The target is a DUF1488 domain-containing protein from Pseudomonadota. The site lies largely on its beta strands, with adjoining helical and loop residues, and mixes hydrophobic side chains with charged ones. The binder is a nanobody.

Target sequence: MISPGIDFDGARTYLAEAQCVLFTARRGERTLRCYVTRRTLAARFGVDADPGEPPSEHALRCYDTNRHHIEAAARSLIERHGAPRGALMIDIAGAYFAASDV

Starting nanobody: QVQLQESGGGLVQAGGSLRLSCAASGSTSRIALVDWDRQAPGKQRELVATITSEGKIEYADSVKGRFTISRDNAKNTVYLQMNSLKPEDTAVYYCNALALGRSGRLVTYWGQGTQVTVSS

Predicted starting complex, target first:
């Protein structure tokens, strides 16, 4: 059986409690929730904040500016580590977005 | 840790209504979002509705206009109001929460599920 490809639905949202941008990957009918922290966005994809810009808006703009790189990193991680059952968080931090919080 | 308890399922006639509850306990201030999923016999699990801690709401197309997700922060409870129920809505409904764990990782916590059966 050939594994289904990995698609991204193009949506993303900021989660204030976790200070991260959440986005969603699908592999077949499985949903995989992915995230990248504001700290990682600033460190790896830093775009200067506009004056008075809330941190959430800045993080989303950093994400949007670099979306294709972030999605490519998430795809690579999913391909290397699989797509477990259900909606599983994939922590995308650091240079390869595969750094877990370990 | 976060614990989730669903309730409110049951048997209902087509066209009827039910309200599901997902009561959260433990480290509830760390919850970033709550999903309602459902799984019908012989089918894969389907995302039904999402509510974030900031109040952003999304629905699956199949339930838009019929289902409403809401939250009562004082009770740490997320609700799914299901109106105009159809036999196709028959499933076990699960709530799950995406929450920030001790390590700083987001973790998914799952409820046990509650059965909804819609008779024609």
């Amino acid at each position: 059986m050939i594994s289904p490809g990995i698609d991204f639905d193009g949506a993303r949202t900021y989660l204030a409690e976790a200070q991260c941008v959440l986005f969603t990957a699908r592999r077949g009918e499985r949903t995989l929730r992915c995230y990248v922290t504001r700290r990682t966005l600033a460190a790896r994809f830093g775009v200067d904040a506009d004056p008075g810009e809330p941190p959430s808006e800045h993080a989303l703009r950093c994400y949007d500016t670099n979306r294709h790189h972030i999605e490519a990193a998430a795809r690579s991680l999913i391909e290397r580590h699989g797509a477990p059952r259900g909606a599983l968080m994939i922590d995308i931090a650091g240079a390869y977005f595969a750094a877990s919080d370990v | 840790q976060v614990q989730l308890q669903e309730s409110g399922g049951g048997l209902v006639q087509a066209g009827g209504s039910l309200r599901l509850s997902c009561a959260a306990s433990g480290s509830t201030s760390r919850i970033a979002l709550v999903d309602w999923d459902r799984q019908a016999p012989g089918k894969q699990r389907e995302l039904v509705a999402t509510i974030t801690s900031e109040g952003k709401i999304e629905y699956a197309d199949s339930v838009k206009g019929r289902f409403t997700i809401s939250r009562d922060n004082a009770k740490n409870t997320v609700y799914l109001q299901m109106n105009s129920l159809k036999p196709e809505d028959t499933a076990v409904y699960y709530c799950n929460a995406l929450a920030l764990g001790r390590s700083g990782r987001l973790v998914t916590y799952w409820g046990q599920g509650t059965q909804v059966t819609v008779s024609s």

Every structure and binding outcome here is computed, and none is measured. Numbering runs sequentially along each chain rather than following an antibody scheme, and residues belong to the binder unless marked as the target's. Each variant is made from the best design so far, the incumbent, and compared with it.

## Variant 1: D35N, R105S, T108D

D35 in CDR1 forms a salt bridge with target R33. In CDR3, R105 grazes target Y35 and D91, and T108 grazes target M89. The variant is predicted to bind worse and is dropped. It has no reliable pose, so the lost salt bridge cannot be told apart from the more negative CDR3 as a cause.

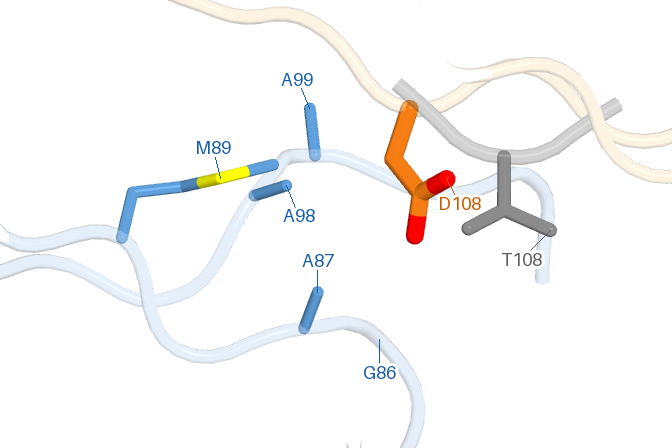
T108D near target G86, A87, M89, A98 and A99, with the old side chain gray, the new one orange and target residues blue. In every panel, a dashed line is a polar contact in that particular model; the text goes by what most predictions agree on, which may be fewer bonds.

## Variant 2: L100P, G101D, R102S

Of these CDR3 neighbours, only L100 has a steady contact, against target A18. Predicted binding is essentially unchanged, and the starting design stays. The pose shifts and none of the new residues holds onto the target, which suggests that this stretch contributes little.

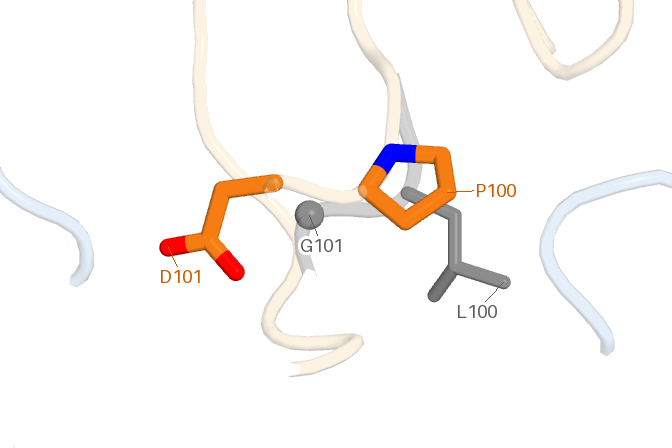
L100P and G101D, with the old binder laid onto the new pose and no target residue near enough to draw.

## Variant 3: L33Y, L100P

L33 in CDR1 lightly touches target L15 and L22, while L100 rests on target A18. This pair is predicted to bind worse and is discarded, with no dependable placement on the target. Since the previous variant tolerates L100P, suspicion falls on the tyrosine, which may be too bulky beside the target's leucines.

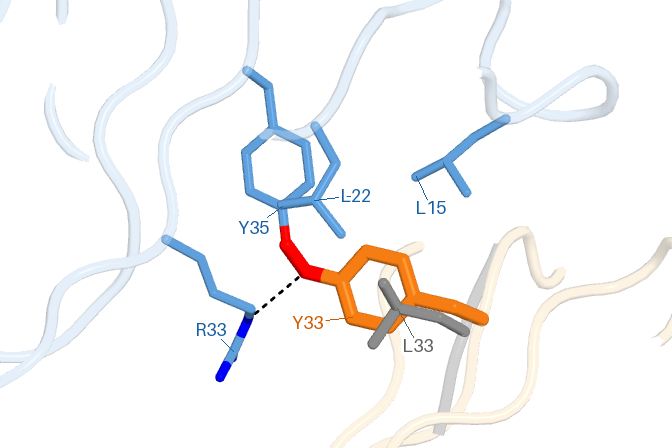
L33Y among target L15, L22, R33 and Y35.

## Variant 4: T50A, L100P, R102S

T50 in CDR2 hydrogen-bonds to target R33, L100 lies against target A18, and R102 has no regular partner. The combination is predicted to bind better and becomes the incumbent.

A50 only skims target R33, P100 keeps the contact with target A18, and S102 stays free. L33 now packs against target R33, so the smaller residue at 50 may let that arginine settle differently, though no edit is isolated. There are apparent costs too: T52 and S53 lose their packing on target L15 and E17, and E46 and E58 approach like charges at target E29 and D9, respectively.

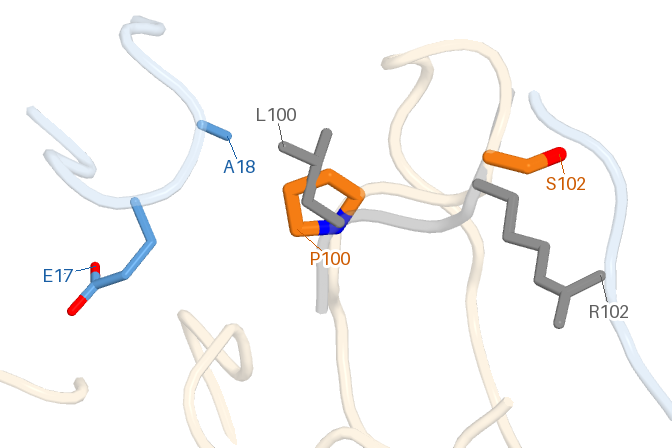
L100P and R102S beside target E17 and A18.

## Variant 5: S29R, E58T, L98E

S29 in CDR1 brushes target E17. E58 in CDR2 sits near target D9 and forms salt bridges with target R26 and R33, while L98 in CDR3 lightly meets target L15, L22 and A87. The result is predicted to bind far worse, and the incumbent stands. No trustworthy pose emerges. A plausible culprit is L98E, since a carboxylate is costly to desolvate among nonpolar groups, but the other edits may contribute.

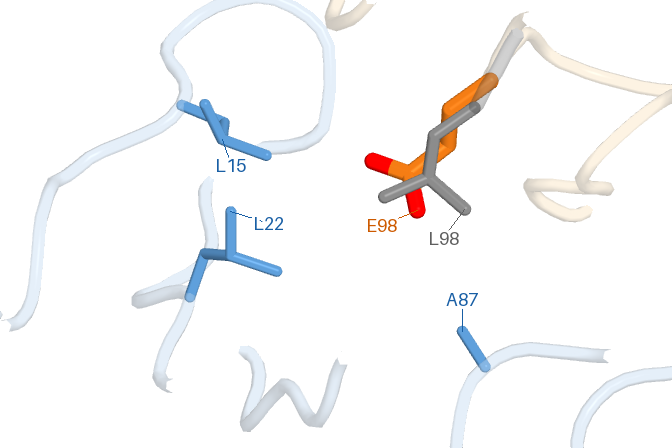
L98E laid onto the earlier design's pose, near target L15, L22 and A87.

## Variant 6: R30K, I31M

Both CDR1 residues make only glancing contact with target E17. With these edits the nanobody is predicted to bind better, and both carry forward.

K30 packs against target E17, while M31 has no lasting contact. T52 regains target L15 and E54 hydrogen-bonds to the backbone of target A16, although A32 loses its packing on target L15 and S53 its hydrogen bond to target E17. Lysine suits an acidic neighbour, but arginine has the same charge, so a small resettling of CDR1 and CDR2 seems the likelier explanation.

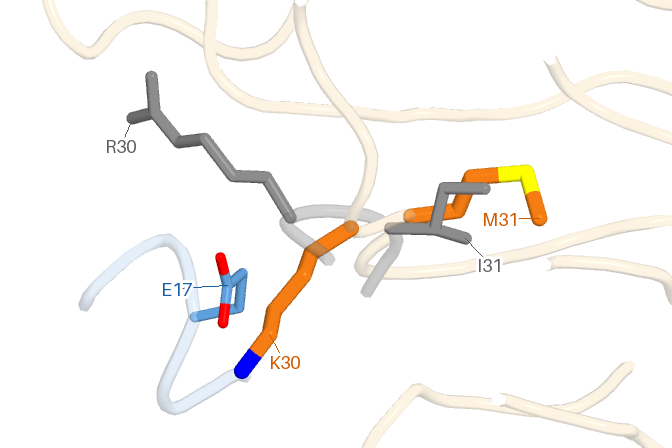
R30K and I31M next to target E17.

## Variant 7: K30H, M31I, D35N

K30 leans on target E17, M31 is unengaged, and D35 pairs with target R33. Predicted binding is far worse, so none of the edits is kept. The complex cannot be modelled with confidence. Removing charges that complement target E17 and R33 together may be too much for this incumbent, but that does not convict any one edit.

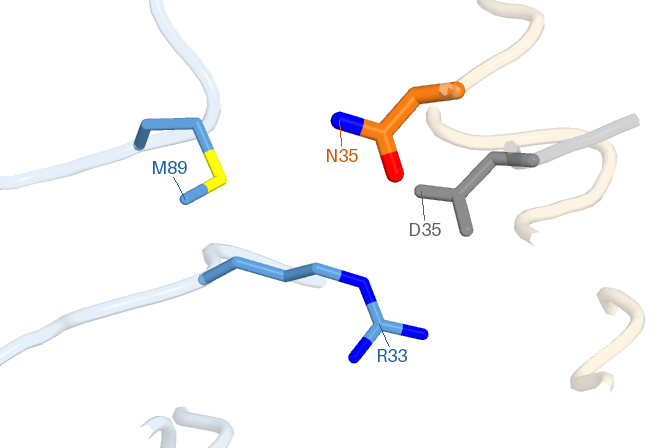
D35N with target R33 and M89.

## Variant 8: P100D, L106I, T108G

In CDR3, P100 grazes target E17 and T108 grazes target G86 and A87. L106 packs against target A18 and Y35 and makes a backbone hydrogen bond to that tyrosine. This variant is predicted to bind far worse and is set aside without a credible pose. Aspartate could repel target E17, a beta-branched isoleucine could fit poorly, and glycine could loosen the loop.

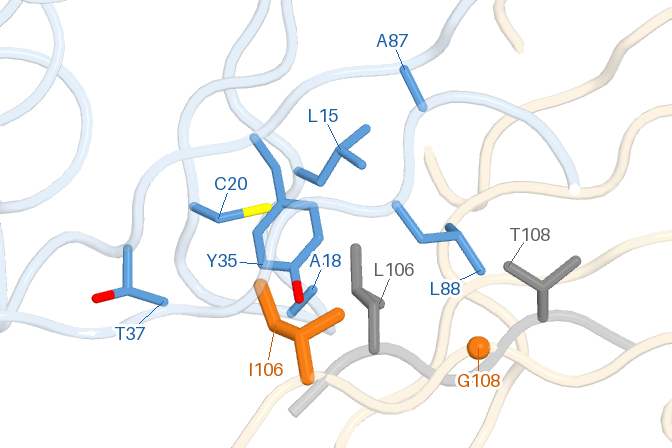
L106I and T108G with target residues including L15, A18, Y35 and A87.

## Variant 9: L106F

This edit alone replaces the leucine lying against target A18 and Y35. The phenylalanine version is predicted to bind better and takes over as incumbent.

F106 packs against target E17 and A18, giving up the contacts with target Y35. Its neighbours gain a hold near the target's C terminus: R105 against target Y96, V107 against target A98, and T108 through a backbone-to-backbone hydrogen bond with target S100. The gain belongs to this edit, though it may come through repositioning CDR3 as much as through the ring's own packing.

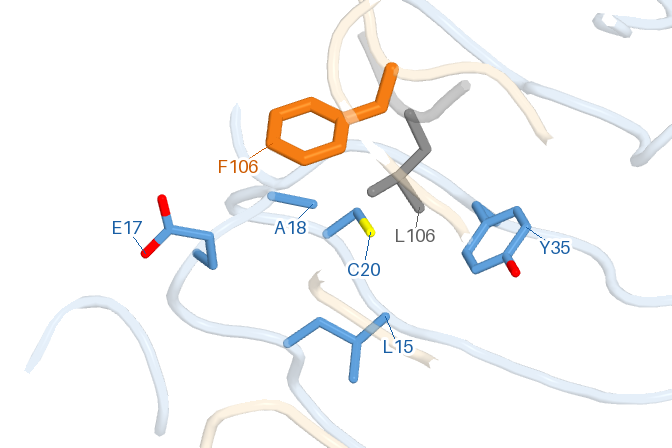
L106F among target L15, E17, A18, C20 and Y35.

## Variant 10: K30R, I57T, F106L

K30 contacts target E17, I57 in CDR2 has no steady partner, and F106 covers target E17 and A18. The design is predicted to bind worse, leaving the incumbent in place.

R30 still meets target E17, and L106 recovers its earlier contacts with target A18 and Y35. However, V107 and T108 let go of target A98 and S100, and E54 stops packing against target A16. This fits the idea that, in this pose, phenylalanine supports the neighbouring CDR3 contacts.

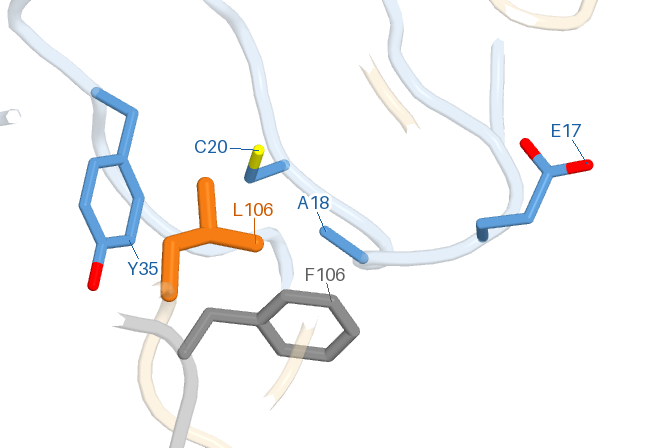
F106L beside target E17, A18, C20 and Y35.

## Variant 11: D35Y, R105L

D35 holds its salt bridge to target R33, and R105 both packs against and hydrogen-bonds to target Y96. The prediction is for far worse binding, and both edits are dropped. Without a reliable pose the cause is uncertain, but tyrosine may crowd target R33, and a leucine side chain cannot hydrogen-bond.

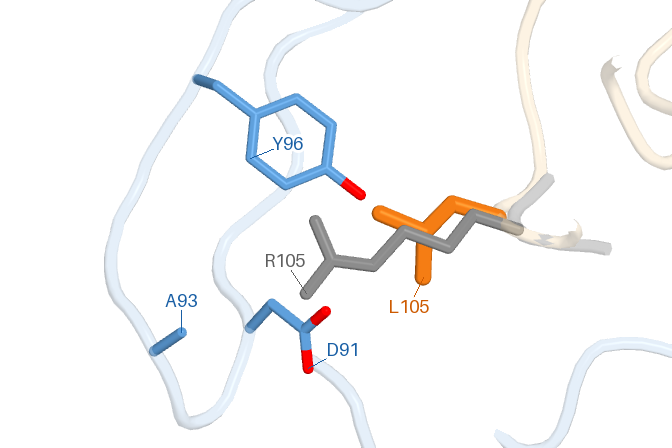
R105L laid onto the earlier design's pose, near target D91, A93 and Y96.

## Variant 12: K30R, A32L, R105V

K30 and A32 in CDR1 both sit against target E17, while R105 engages target Y96. This set is predicted to bind far worse and goes no further. No convincing complex forms. Leucine may not fit where alanine does, and the loss of R105, shared with the previous variant, is also suspect.

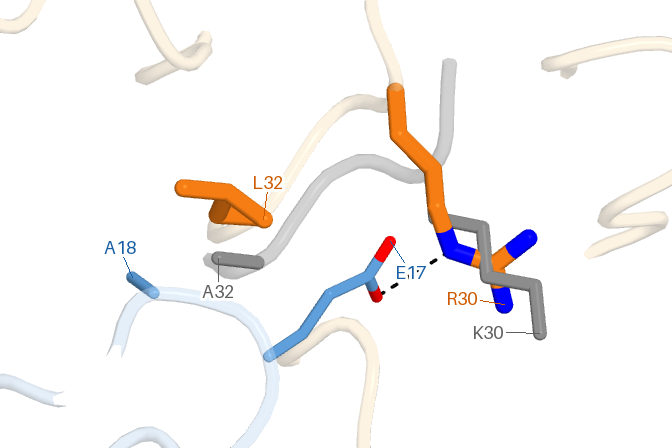
A32L and K30R near target E17 and A18.

## Variant 13: K30S, D35P, Y109E

K30 touches target E17, D35 pairs with target R33, and Y109 in CDR3 rests on target S100. The variant is predicted to bind far worse, so the incumbent remains. The pose is unresolved. Each edit replaces a contacting side chain, and proline may also distort the strand leaving CDR1.

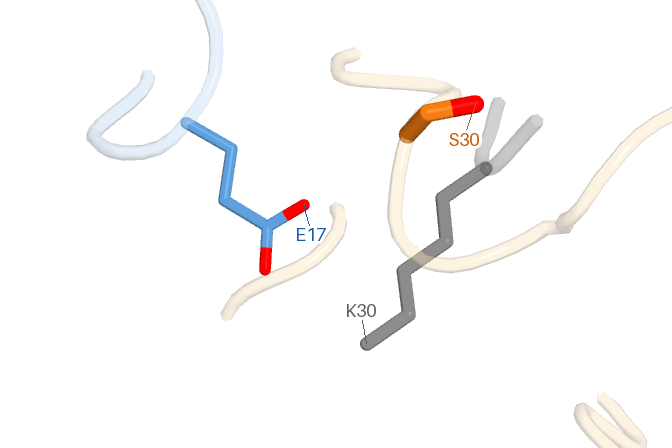
K30S beside target E17.

## Variant 14: M31I, E58L, G101S

M31 and G101 have no steady contacts. E58 forms a salt bridge with target R33 but lies close to the like charge of target D9. Predicted binding is better, and all three edits are adopted.

The pose shifts. L58 packs against target L22, I31 brushes target E17, and S101 stays free. Target R33 gains a salt bridge from framework D37 and packing from D35, while losing that from L33. Framework Q44 trades its hydrogen bond to the backbone of target E29 for one to target R30, and E54 loses its bond to target A16. Leucine probably relieves repulsion and adds a nonpolar contact while D37 takes over the charge pairing, though E58L is not tested alone.

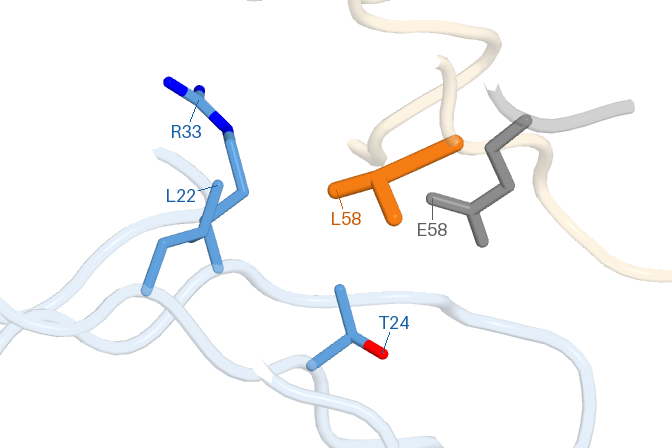
E58L with target L22, T24 and R33.

## Variant 15: V34M, D35N, F106L

V34 in CDR1 has no regular target contact, D35 packs against and salt-bridges target R33, and F106 lies on target E17 and A18. Together the edits give a design predicted to bind better, the new incumbent.

M34 remains unengaged, N35 hydrogen-bonds to target R33, and L106 packs against target A18 and M89. Meanwhile A32 and L58 lose their packing on target E17 and L22, and framework L47 loses a backbone hydrogen bond with target T31, so the contacts alone do not explain the gain.

D35N and F106L both appear in earlier losing variants, and context probably matters. With D37 now paired to target R33, position 35 may no longer need a charge, and the shifted pose may offer leucine a better seat.

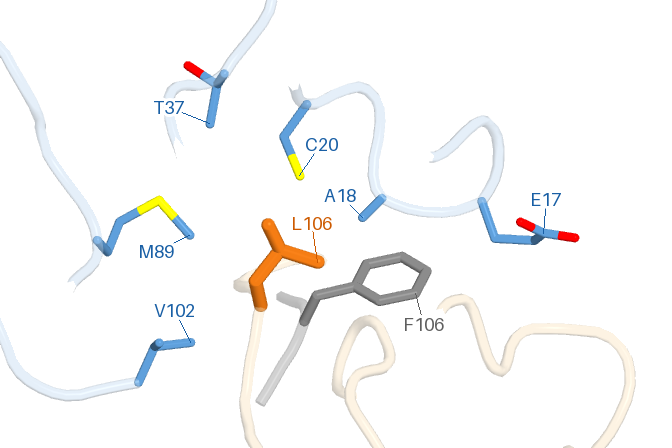
F106L with target residues including A18, C20, M89 and V102.

## Variant 16: T52H, S53Y, L106S

In CDR2, T52 packs against target L15 and S53 hydrogen-bonds to target E17, while L106 contacts target A18 and M89. The variant is predicted to bind far worse and is rejected. It cannot be placed reliably. The larger CDR2 residues may crowd the interface, and serine likely forfeits the hydrophobic packing at 106.

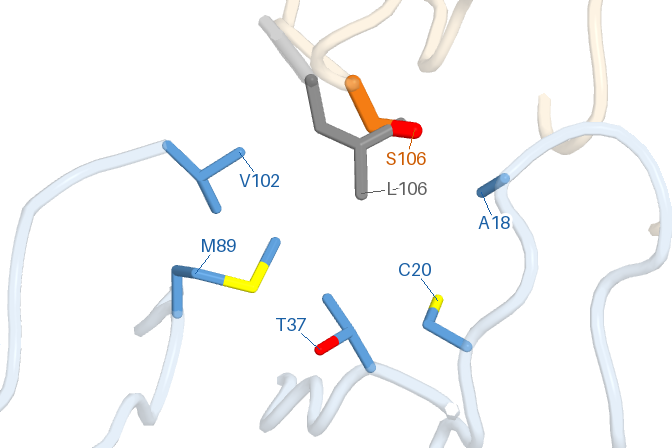
L106S laid onto the earlier design's pose, near target A18, C20, T37, M89 and V102.

## The final design and what the target favors

The best design is variant 15: QVQLQESGGGLVQAGGSLRLSCAASGSTSKIALMNWDRQAPGKQRELVAAITSEGKILYADSVKGRFTISRDNAKNTVYLQMNSLKPEDTAVYYCNALAPSSSGRLVTYWGQGTQVTVSS

It is predicted to bind far better than the start, with a confidently modelled interface. It carries R30K, V34M, D35N, T50A, E58L, L100P, G101S and R102S; positions 31 and 106 are back to their starting residues.

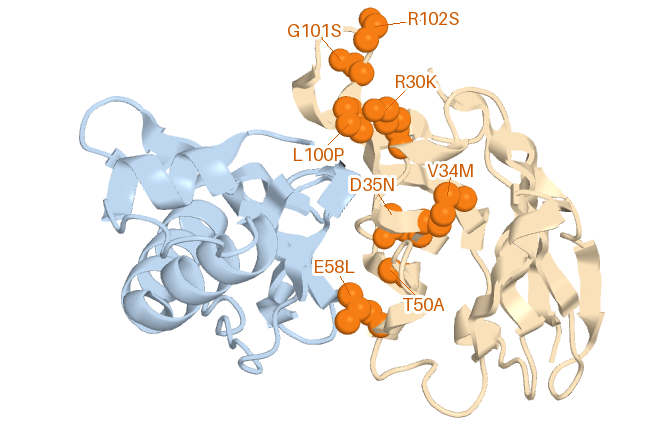
The final complex, with the target pale blue, the binder pale orange and side chains that differ from the start as orange spheres.

The predictions favor acidic and polar partners for the target's arginines. Target R33 takes a salt bridge from D37 and a hydrogen bond from N35, and target R26 pairs with D61. The framework does much of this work, with Q44 and R45 holding target R30 and L47 lying against target T31 and R33. Aspartate suits position 35, with asparagine appearing in a winner only once D37 is engaged.

Over the nonpolar surface they favor hydrophobic side chains: L33 against target L22 and Y35, L98 against target Y35, and leucine or phenylalanine at 106, depending on context, against target A18. Small residues suit the neighbouring edge, where A32 and T52 meet target L15 and S53 hydrogen-bonds to target E17. K56 against target T13 and T108, bonded to the backbone of target V102, complete the interface.

They disfavor variants with added bulk at 32, 33, 52 or 53, tyrosine or proline at 35, acids at 98, 100, 108 or 109, serine or isoleucine at 106, or a replacement for R105. Each of these warnings comes from combined edits, so it is provisional and worth revisiting whenever the pose changes.